# Minibinder variants against Transcription activator effector binding, from Eubacteriales

Target sequence: MITLDNEISFKNLLSFRKTLTQAELQEEMKKIEEFLNKNNLKKNGPTITTTYSVNQAMIPTMDFEVLIPLEGNMPFSDTYKVKKEFKLVNALKVSHIGNPAGIQQTVMGVQKYIKENNLQPITSLYNVTINEVKSVEEMDKLHVDMYIGLNPNIV

Starting binder sequence: RNRLMTPAMFYMRGGVLFTNAFRQGGKEGALNVLDILLDVVEKDEAGFRTVEESKDFFYDLLEKLEAQ

Modelled complex:
Amino acid sequence: MITLDNEISFKNLLSFRKTLTQAELQEEMKKIEEFLNKNNLKKNGPTITTTYSVNQAMIPTMDFEVLIPLEGNMPFSDTYKVKKEFKLVNALKVSHIGNPAGIQQTVMGVQKYIKENNLQPITSLYNVTINEVKSVEEMDKLHVDMYIGLNPNIV
Amino acid sequence: RNRLMTPAMFYMRGGVLFTNAFRQGGKEGALNVLDILLDVVEKDEAGFRTVEESKDFFYDLLEKLEAQ
Repeated sequence: MITLDNEISFKNLLSFRKTLTQAELQEEMKKIEEFLNKNNLKKNGPTITTTYSVNQAMIPTMDFEVLIPLEGNMPFSDTYKVKKEFKLVNALKVSHIGNPAGIQQTVMGVQKYIKENNLQPITSLYNVTINEVKSVEEMDKLHVDMYIGLNPNIV
Repeated sequence: RNRLMTPAMFYMRGGVLFTNAFRQGGKEGALNVLDILLDVVEKDEAGFRTVEESKDFFYDLLEKLEAQ
């Protein structure tokens, strides 16, 4: 069910953004895992991801960002940045509960809703992973909340 | 452990690439991207069961995309 007028906020987030192939994404996520483990950094909220754009070439790439709310202070890193705040207001929200194969249908439903209601997105779609699924057998338990910041102006 | 690269993450991100390829190049475009995704699965021994499980996922997604 799509809802409007949503708000979400997190503070003290590891931020990593890069244009990546799928193979590079696998590698970079493992590096972040090792960075968190080596520095004894713990998550203080859900993992947040977005794909700003996809470049269709022989090997496609995505402009991808992962944001991880942290407990405690991240040490200096040449690779990872700290965002003091992530906040969306006046956001469209939809929850996807179930197998990830249905996510693209959910996204297309959101896109249709935006078009039919003449809404104006001013952010990319952010995935907020509420329930991480750790095995293929548990894929039906995936819960991802999706948010899109909308233009709040009435003109 | 702070595991980030889960099966769900792989299928969510791979699904974005696969779907975009389908939108731009139809079934052929999607299947070309599938070959790339399966190569990733073959090289990554953690987090996934088999190449066949990944094929099943993406062929199911293809069927859903074709029905739209």

Every structure and every effect on binding described here is computed, not measured.

## p.Phe10Ile/p.Val16Ile

Swapping in p.Phe10Ile/p.Val16Ile gives a weaker predicted binder, so the starting design remains the running best. In the binder's first helix, Phe10 rests against target Gln22, whereas Ile10 meets target Gln26. Position 16 stays in marginal contact. Binder Arg13 also loses its hydrogen bond to target Thr51, suggesting that the helix sits less snugly.

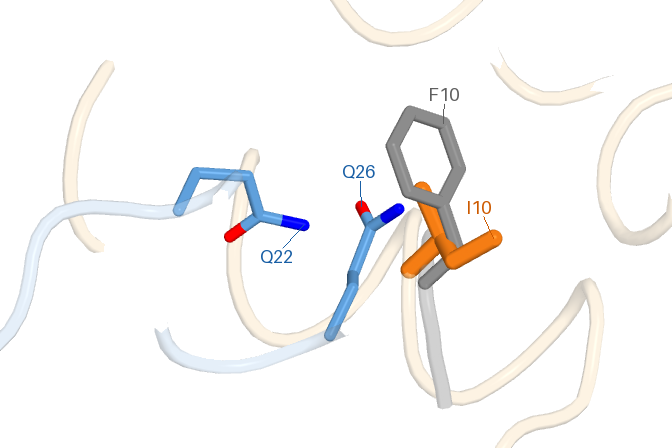
The p.Phe10Ile site, with the old side chain gray, the new one orange, and target Gln22 and Gln26 blue. Throughout, dashed lines are the polar contacts of just the one model drawn; a bond that most other predictions lack is treated as absent in the text.

## p.Phe10His/p.Asp60Ala

After p.Phe10His/p.Asp60Ala, the binder shows a loss in predicted affinity. His10 hydrogen-bonds to target Gln22, while Ala60, in the third helix, gives up a faint contact with target Ala101. The new bonds may not repay the lost packing, which includes that of binder Leu17 on target Val54.

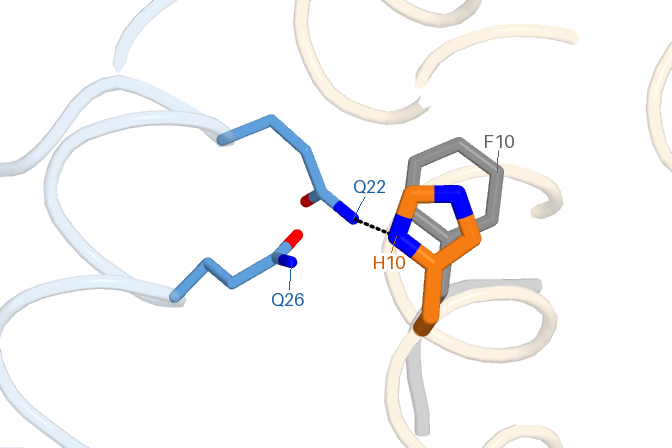
The p.Phe10His site with target Gln22 and Gln26.

## p.Phe10Tyr/p.Leu61Ala

The prediction is that p.Phe10Tyr/p.Leu61Ala greatly weakens binding. Tyrosine adds a hydroxyl to the ring beside target Gln22, and alanine shortens a third-helix leucine that grazes target Ala101. The mutant cannot be placed reliably, so contacts do not explain the loss.

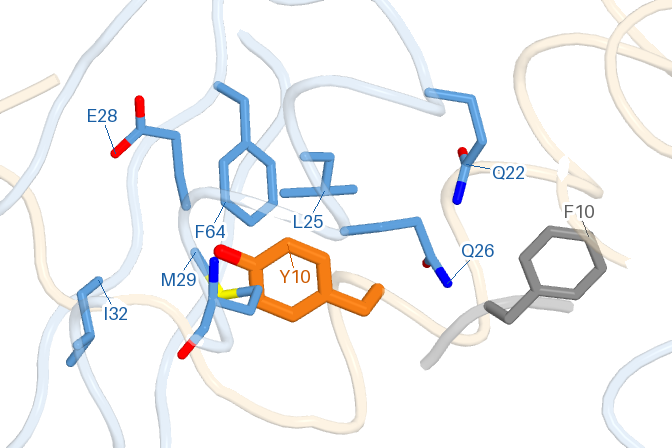
The p.Phe10Tyr edit overlaid on the running best's pose, with target Gln22, Leu25, Gln26 and Met29.

## p.Arg3Glu/p.Met12Arg

Once p.Arg3Glu/p.Met12Arg is in the sequence, predicted affinity is far lower, and no dependable pose emerges. Binder Met12 ordinarily lies against target Ile103 and Asn127, where arginine may bury a charge. In the binder's opening loop, Glu3 could also repel target Glu33.

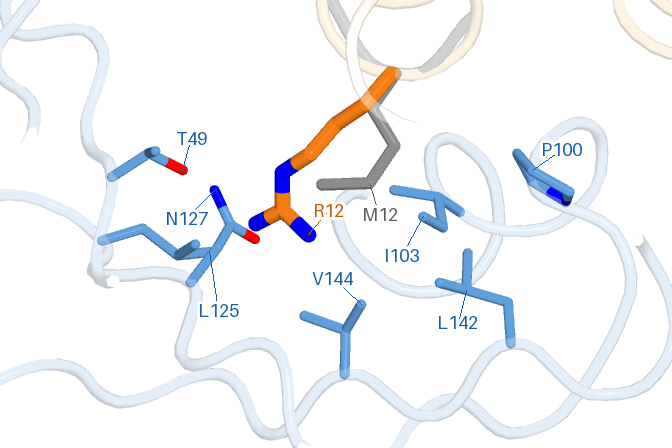
The p.Met12Arg edit overlaid on the running best's pose, with target Ile103, Asn127 and Val144.

## p.Arg1Ala/p.Gln24Leu

Swapping in p.Arg1Ala/p.Gln24Leu leaves a weaker binder in the model. Position 1 has no stable partner before or after. Binder Gln24, in the first helix, meets target Gln56, but the mutant docks differently, with Leu24 against target Lys134. A polar side chain here may help to set the orientation.

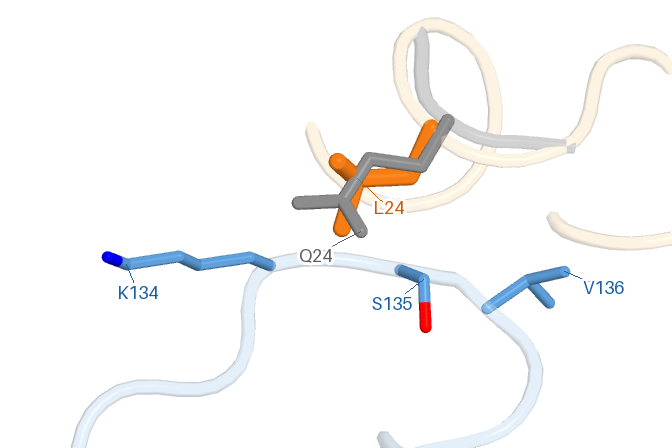
The p.Gln24Leu site with target Lys134, Ser135 and Val136, the earlier binder overlaid on the mutant's pose.

## p.Arg3Met/p.Leu65Pro

After p.Arg3Met/p.Leu65Pro, computed affinity falls steeply, and the binder's placement becomes uncertain. The original residues only brush the target, at Glu33 and Met108 respectively. Proline lacks the amide hydrogen that a helix needs, so distortion of the third helix is plausible, although the loss of binder Arg3 may also matter.

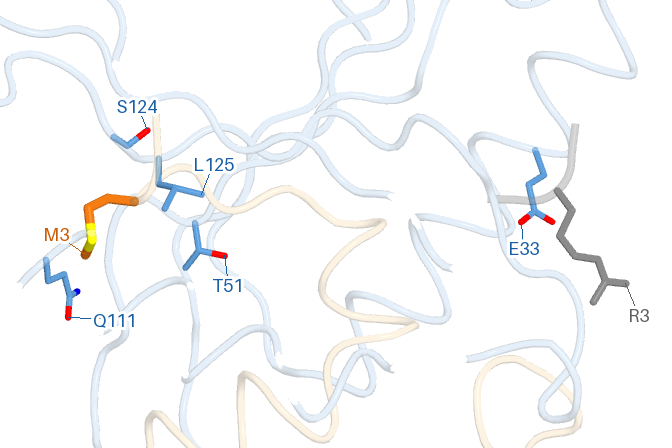
The p.Arg3Met edit overlaid on the running best's pose, with target residues including Glu33.

## p.Ala8Gly/p.Phe10Leu

The expectation is that p.Ala8Gly/p.Phe10Leu weakens binding severely. Glycine removes the methyl group facing target Leu142 and tends to loosen helices, while leucine replaces the flat ring beside target Gln22. Either could be responsible, and there is no trustworthy pose to inspect.

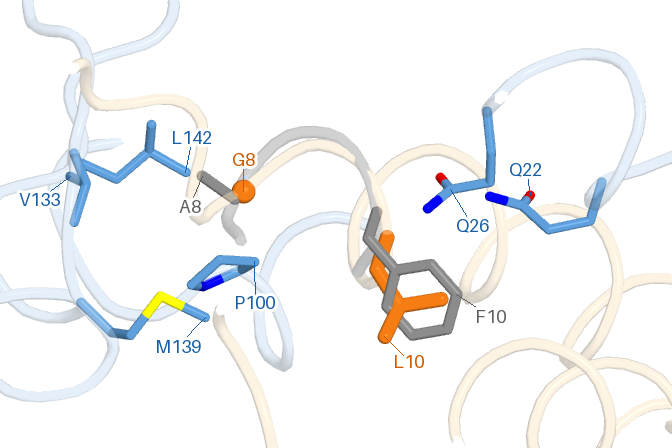
The p.Ala8Gly/p.Phe10Leu edits overlaid on the running best's pose, with target Gln22, Gln26, Met139 and Leu142.

## p.Leu4Gln/p.Asp44Thr

Once p.Leu4Gln/p.Asp44Thr is present, modelled affinity is much lower, with no convincing docking. Both edits fall in binder loops. Leu4 nestles among target Met29, Ile32, Glu33 and Ile68, a largely hydrophobic patch that probably suits glutamine poorly. Threonine, being neutral, cannot keep the salt bridge from binder Asp44 to target Lys30.

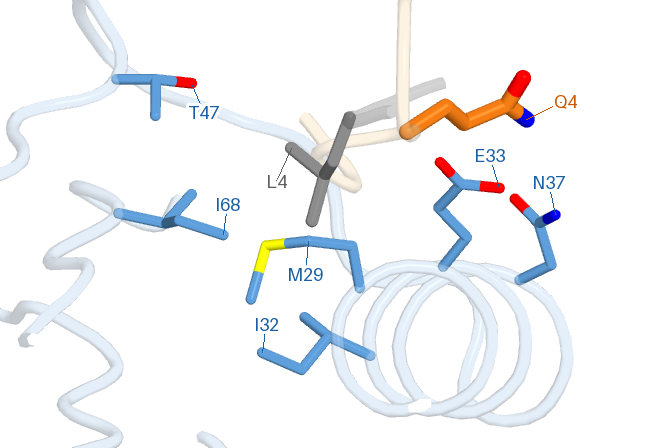
The p.Leu4Gln edit overlaid on the running best's pose, with target Met29, Ile32, Glu33 and Ile68.

## p.Arg13Thr/p.Ala46Glu

Swapping in p.Arg13Thr/p.Ala46Glu gives a far stronger predicted binder, which replaces the starting design as the running best. In the first helix, Thr13 keeps arginine's contacts with target Leu25, Met62 and Phe64, but hydrogen-bonds to target Gln22 instead of Thr51. Binder Val16 now settles against target Thr51.

A compact, uncharged residue probably suits these hydrophobic neighbours better than a long cation. Glu46, in a binder loop, has no steady partner, so the contacts point to Thr13, although no mutant separates the edits.

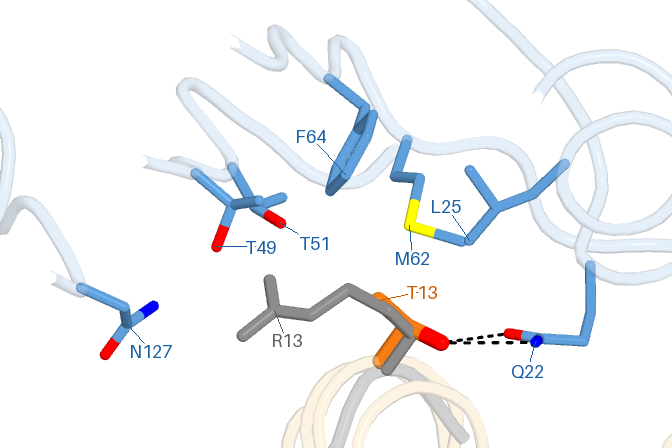
The p.Arg13Thr site with target Gln22, Leu25, Thr51, Met62 and Phe64.

## p.Leu4Gln/p.Thr13Phe

After p.Leu4Gln/p.Thr13Phe, the binder shows a large predicted loss relative to the running best. The pose changes: Gln4 merely skims target Val54, and Phe13 occupies another target surface, including Pro100, Ile103 and Leu142. This new packing seems a poor substitute for the leucine anchor and the threonine's fit.

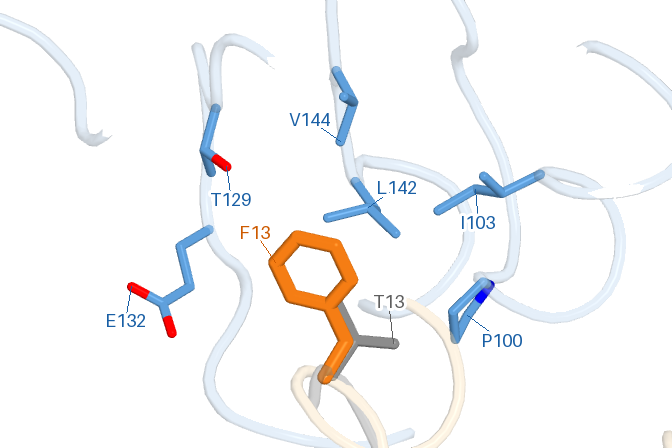
The p.Thr13Phe site with target Pro100, Ile103 and Leu142, the earlier binder overlaid on the mutant's pose.

## p.Met12Tyr/p.Asn20Glu

The prediction is that p.Met12Tyr/p.Asn20Glu leaves binding about unchanged, and neither first-helix edit is kept. Tyr12 retains target Ile103 and Asn127 and reaches Val107 and Leu125. Glu20 lies against target Val54 and Gln56. Losses elsewhere, such as the contact of binder Tyr11 with target Met139, may offset the added packing.

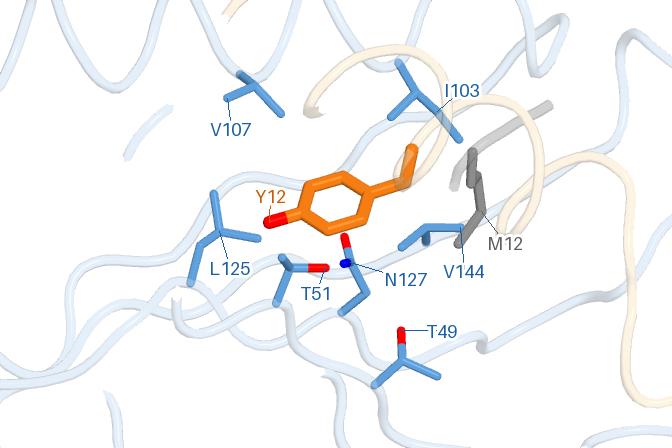
The p.Met12Tyr site with target Ile103, Val107, Leu125 and Asn127.

## p.Tyr11Met/p.Thr19Pro

Once p.Tyr11Met/p.Thr19Pro is in the sequence, computed affinity is lower. Met11 keeps tyrosine's target partners, Pro100 and Met139, and position 19 still grazes target Gln104. However, binder Leu4 loses target Met29, and binder Thr13 loses target Met62. A proline bending the first helix could account for such distant effects.

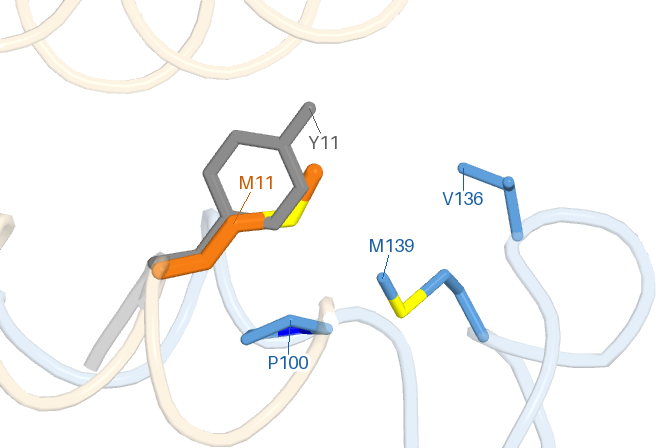
The p.Tyr11Met site with target Pro100, Val136 and Met139.

## p.Met5Phe/p.Gln24Lys

Swapping in p.Met5Phe/p.Gln24Lys leaves a roughly equal predicted binder, and the running best stands. In the opening loop, Phe5 preserves the backbone hydrogen bond to target Glu33 and the contacts with Gln26 and Met29, while adding Leu25. Lys24, long and polar like glutamine, stays against target Gln56. Both replacements appear to fill the existing roles.

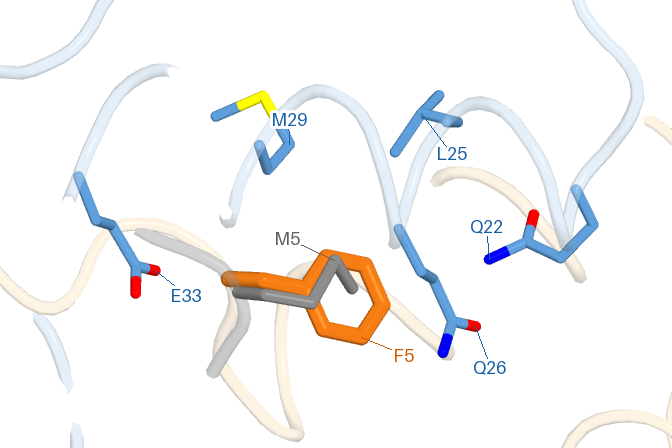
The p.Met5Phe site with target Leu25, Gln26, Met29 and Glu33.

## p.Leu4Lys/p.Pro7Met

After p.Leu4Lys/p.Pro7Met, modelled affinity drops and the binder sits differently. Lys4 leaves the target patch around Ile32 for Val54 and Gln56. In the first helix, Pro7 touches target Met139, whereas Met7 only brushes target Gln104. A charge is probably unwelcome in the leucine's hydrophobic site, though losing proline's rigidity could contribute.

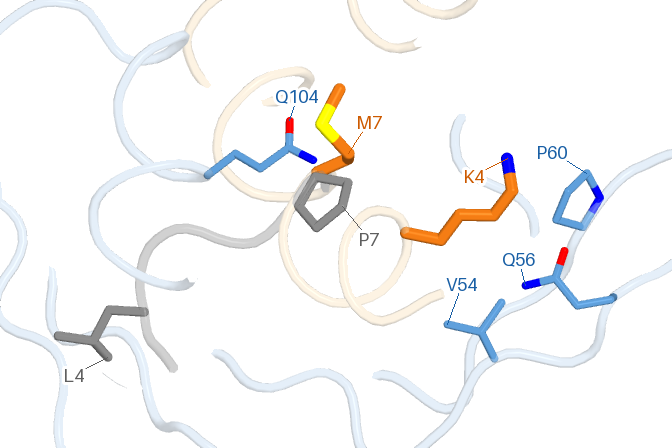
The p.Leu4Lys/p.Pro7Met sites with target Val54, Gln56 and Gln104, the earlier binder overlaid on the mutant's pose.

## p.Ala8Phe/p.Thr13Ile

The expectation is that p.Ala8Phe/p.Thr13Ile sharply weakens binding. Phe8 still meets target Leu142, but with much more bulk. Ile13 retains target Leu25, Met62 and Phe64, yet has no hydroxyl to bond with Gln22, and the backbone of binder Gly14 loses its bond to that same target residue. Lost polar contacts, crowding at position 8, or both may be responsible.

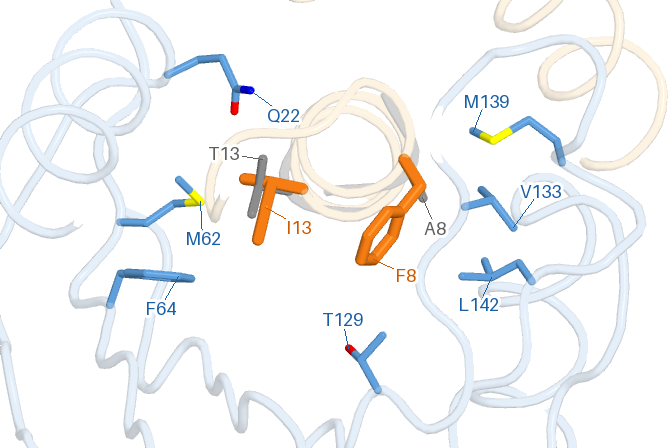
The p.Ala8Phe/p.Thr13Ile sites with target Gln22, Met62, Phe64 and Leu142.

## p.Arg49Val/p.Lys64Arg

Once p.Arg49Val/p.Lys64Arg is present, predicted affinity is higher, and both edits are carried forward. Val49 replaces a loop arginine that has no steady target partner, and lightly touches target Val136. In the third helix, position 64 shifts from target Gln105 to Ala101. Binder Ala8 also gains target Met139. The benefit may come from several small adjustments, with neither edit clearly responsible.

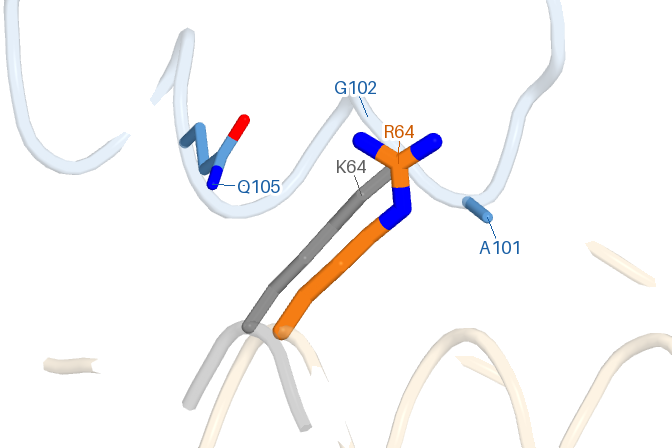
The p.Lys64Arg site with target Ala101, Gly102 and Gln105.

## p.Arg1Asp/p.Phe48Ile

Swapping in p.Arg1Asp/p.Phe48Ile yields a stronger predicted binder and a new running best. At the binder's amino terminus, Asp1 forms a salt bridge with target Lys134, where arginine has no lasting contact. Loop position 48 remains peripheral, but nearby binder Glu46 now pairs with target Lys30. Better charge matching at the rim plausibly explains the gain.

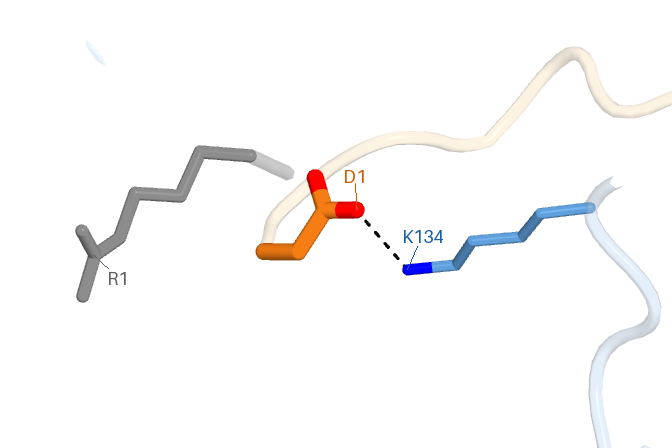
The p.Arg1Asp site with target Lys134.

## p.Gln24Leu/p.Glu46Gln

After p.Gln24Leu/p.Glu46Gln, the binder loses computed affinity and adopts another pose. Leu24 leaves target Gln56 for Lys134 and Ser135. Neutral Gln46 gives up the salt bridge to target Lys30 and hydrogen-bonds to target Gln111 and the Met108 backbone. Both Leu24 mutants reorient the binder, which casts suspicion on that edit without isolating it.

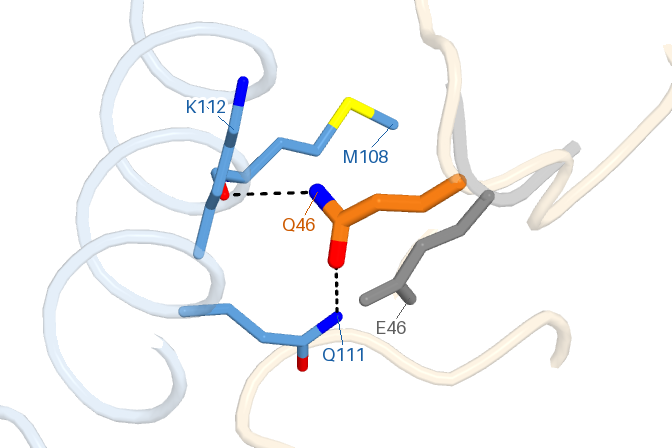
The p.Glu46Gln site with target Met108, Gln111 and Lys112, the earlier binder overlaid on the mutant's pose.

## p.Arg3Tyr/p.Asn20Met

The prediction is that p.Arg3Tyr/p.Asn20Met weakens binding greatly, leaving the pose unresolved. Methionine cannot reproduce the hydrogen bond from binder Asn20 to target Gln56. Binder Arg3 makes only glancing contacts, including target Glu33 and Glu132, but its charge may complement those acids.

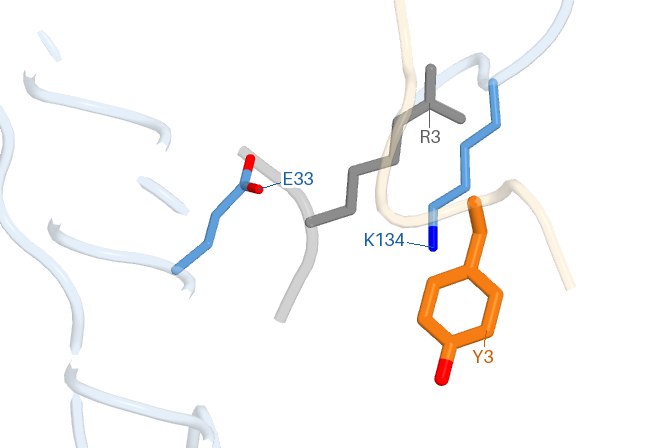
The p.Arg3Tyr edit overlaid on the running best's pose, with target Glu33 and Lys134.

## The resulting design

The best design overall carries p.Arg1Asp/p.Arg13Thr/p.Ala46Glu/p.Phe48Ile/p.Arg49Val/p.Lys64Arg. It is predicted to bind far better than the starting design, and its interface is modelled with confidence.

Final binder sequence: DNRLMTPAMFYMTGGVLFTNAFRQGGKEGALNVLDILLDVVEKDEEGIVTVEESKDFFYDLLERLEAQ

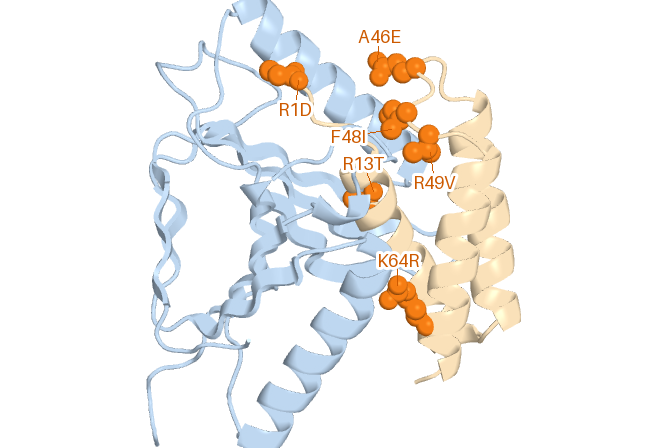
The whole final complex, with the target pale blue, the binder pale orange, and side chains that differ from the start as orange spheres.

## What this target wants from a binder

The predictions favor an interface carried by the binder's opening loop and first helix, although paired edits make each preference an inference. Binder position 4 calls for a hydrophobic residue such as leucine against target Met29, Ile32 and Ile68. Position 13 fares best as threonine, which fits beside target Leu25, Met62 and Phe64 while hydrogen-bonding to Gln22. Binder Ala8 and Phe10 are best retained, whereas positions 5 and 12 accept methionine or the aromatic residues tried there.

Around this core, the predictions favor polar residues at binder positions 20 and 24, near target Gln56, and acids at 1, 44 and 46, facing target Lys134 and Lys30. Binder Arg64, introduced alongside Val49, rests against target Ala101 and Gln105. Choices to avoid in the binder are polar or charged residues at 4, larger side chains at 13, arginine at 12, leucine at 24, and new prolines within helices. Replacing binder Arg3 also warrants caution, since every mutant lacking it shows a large predicted loss.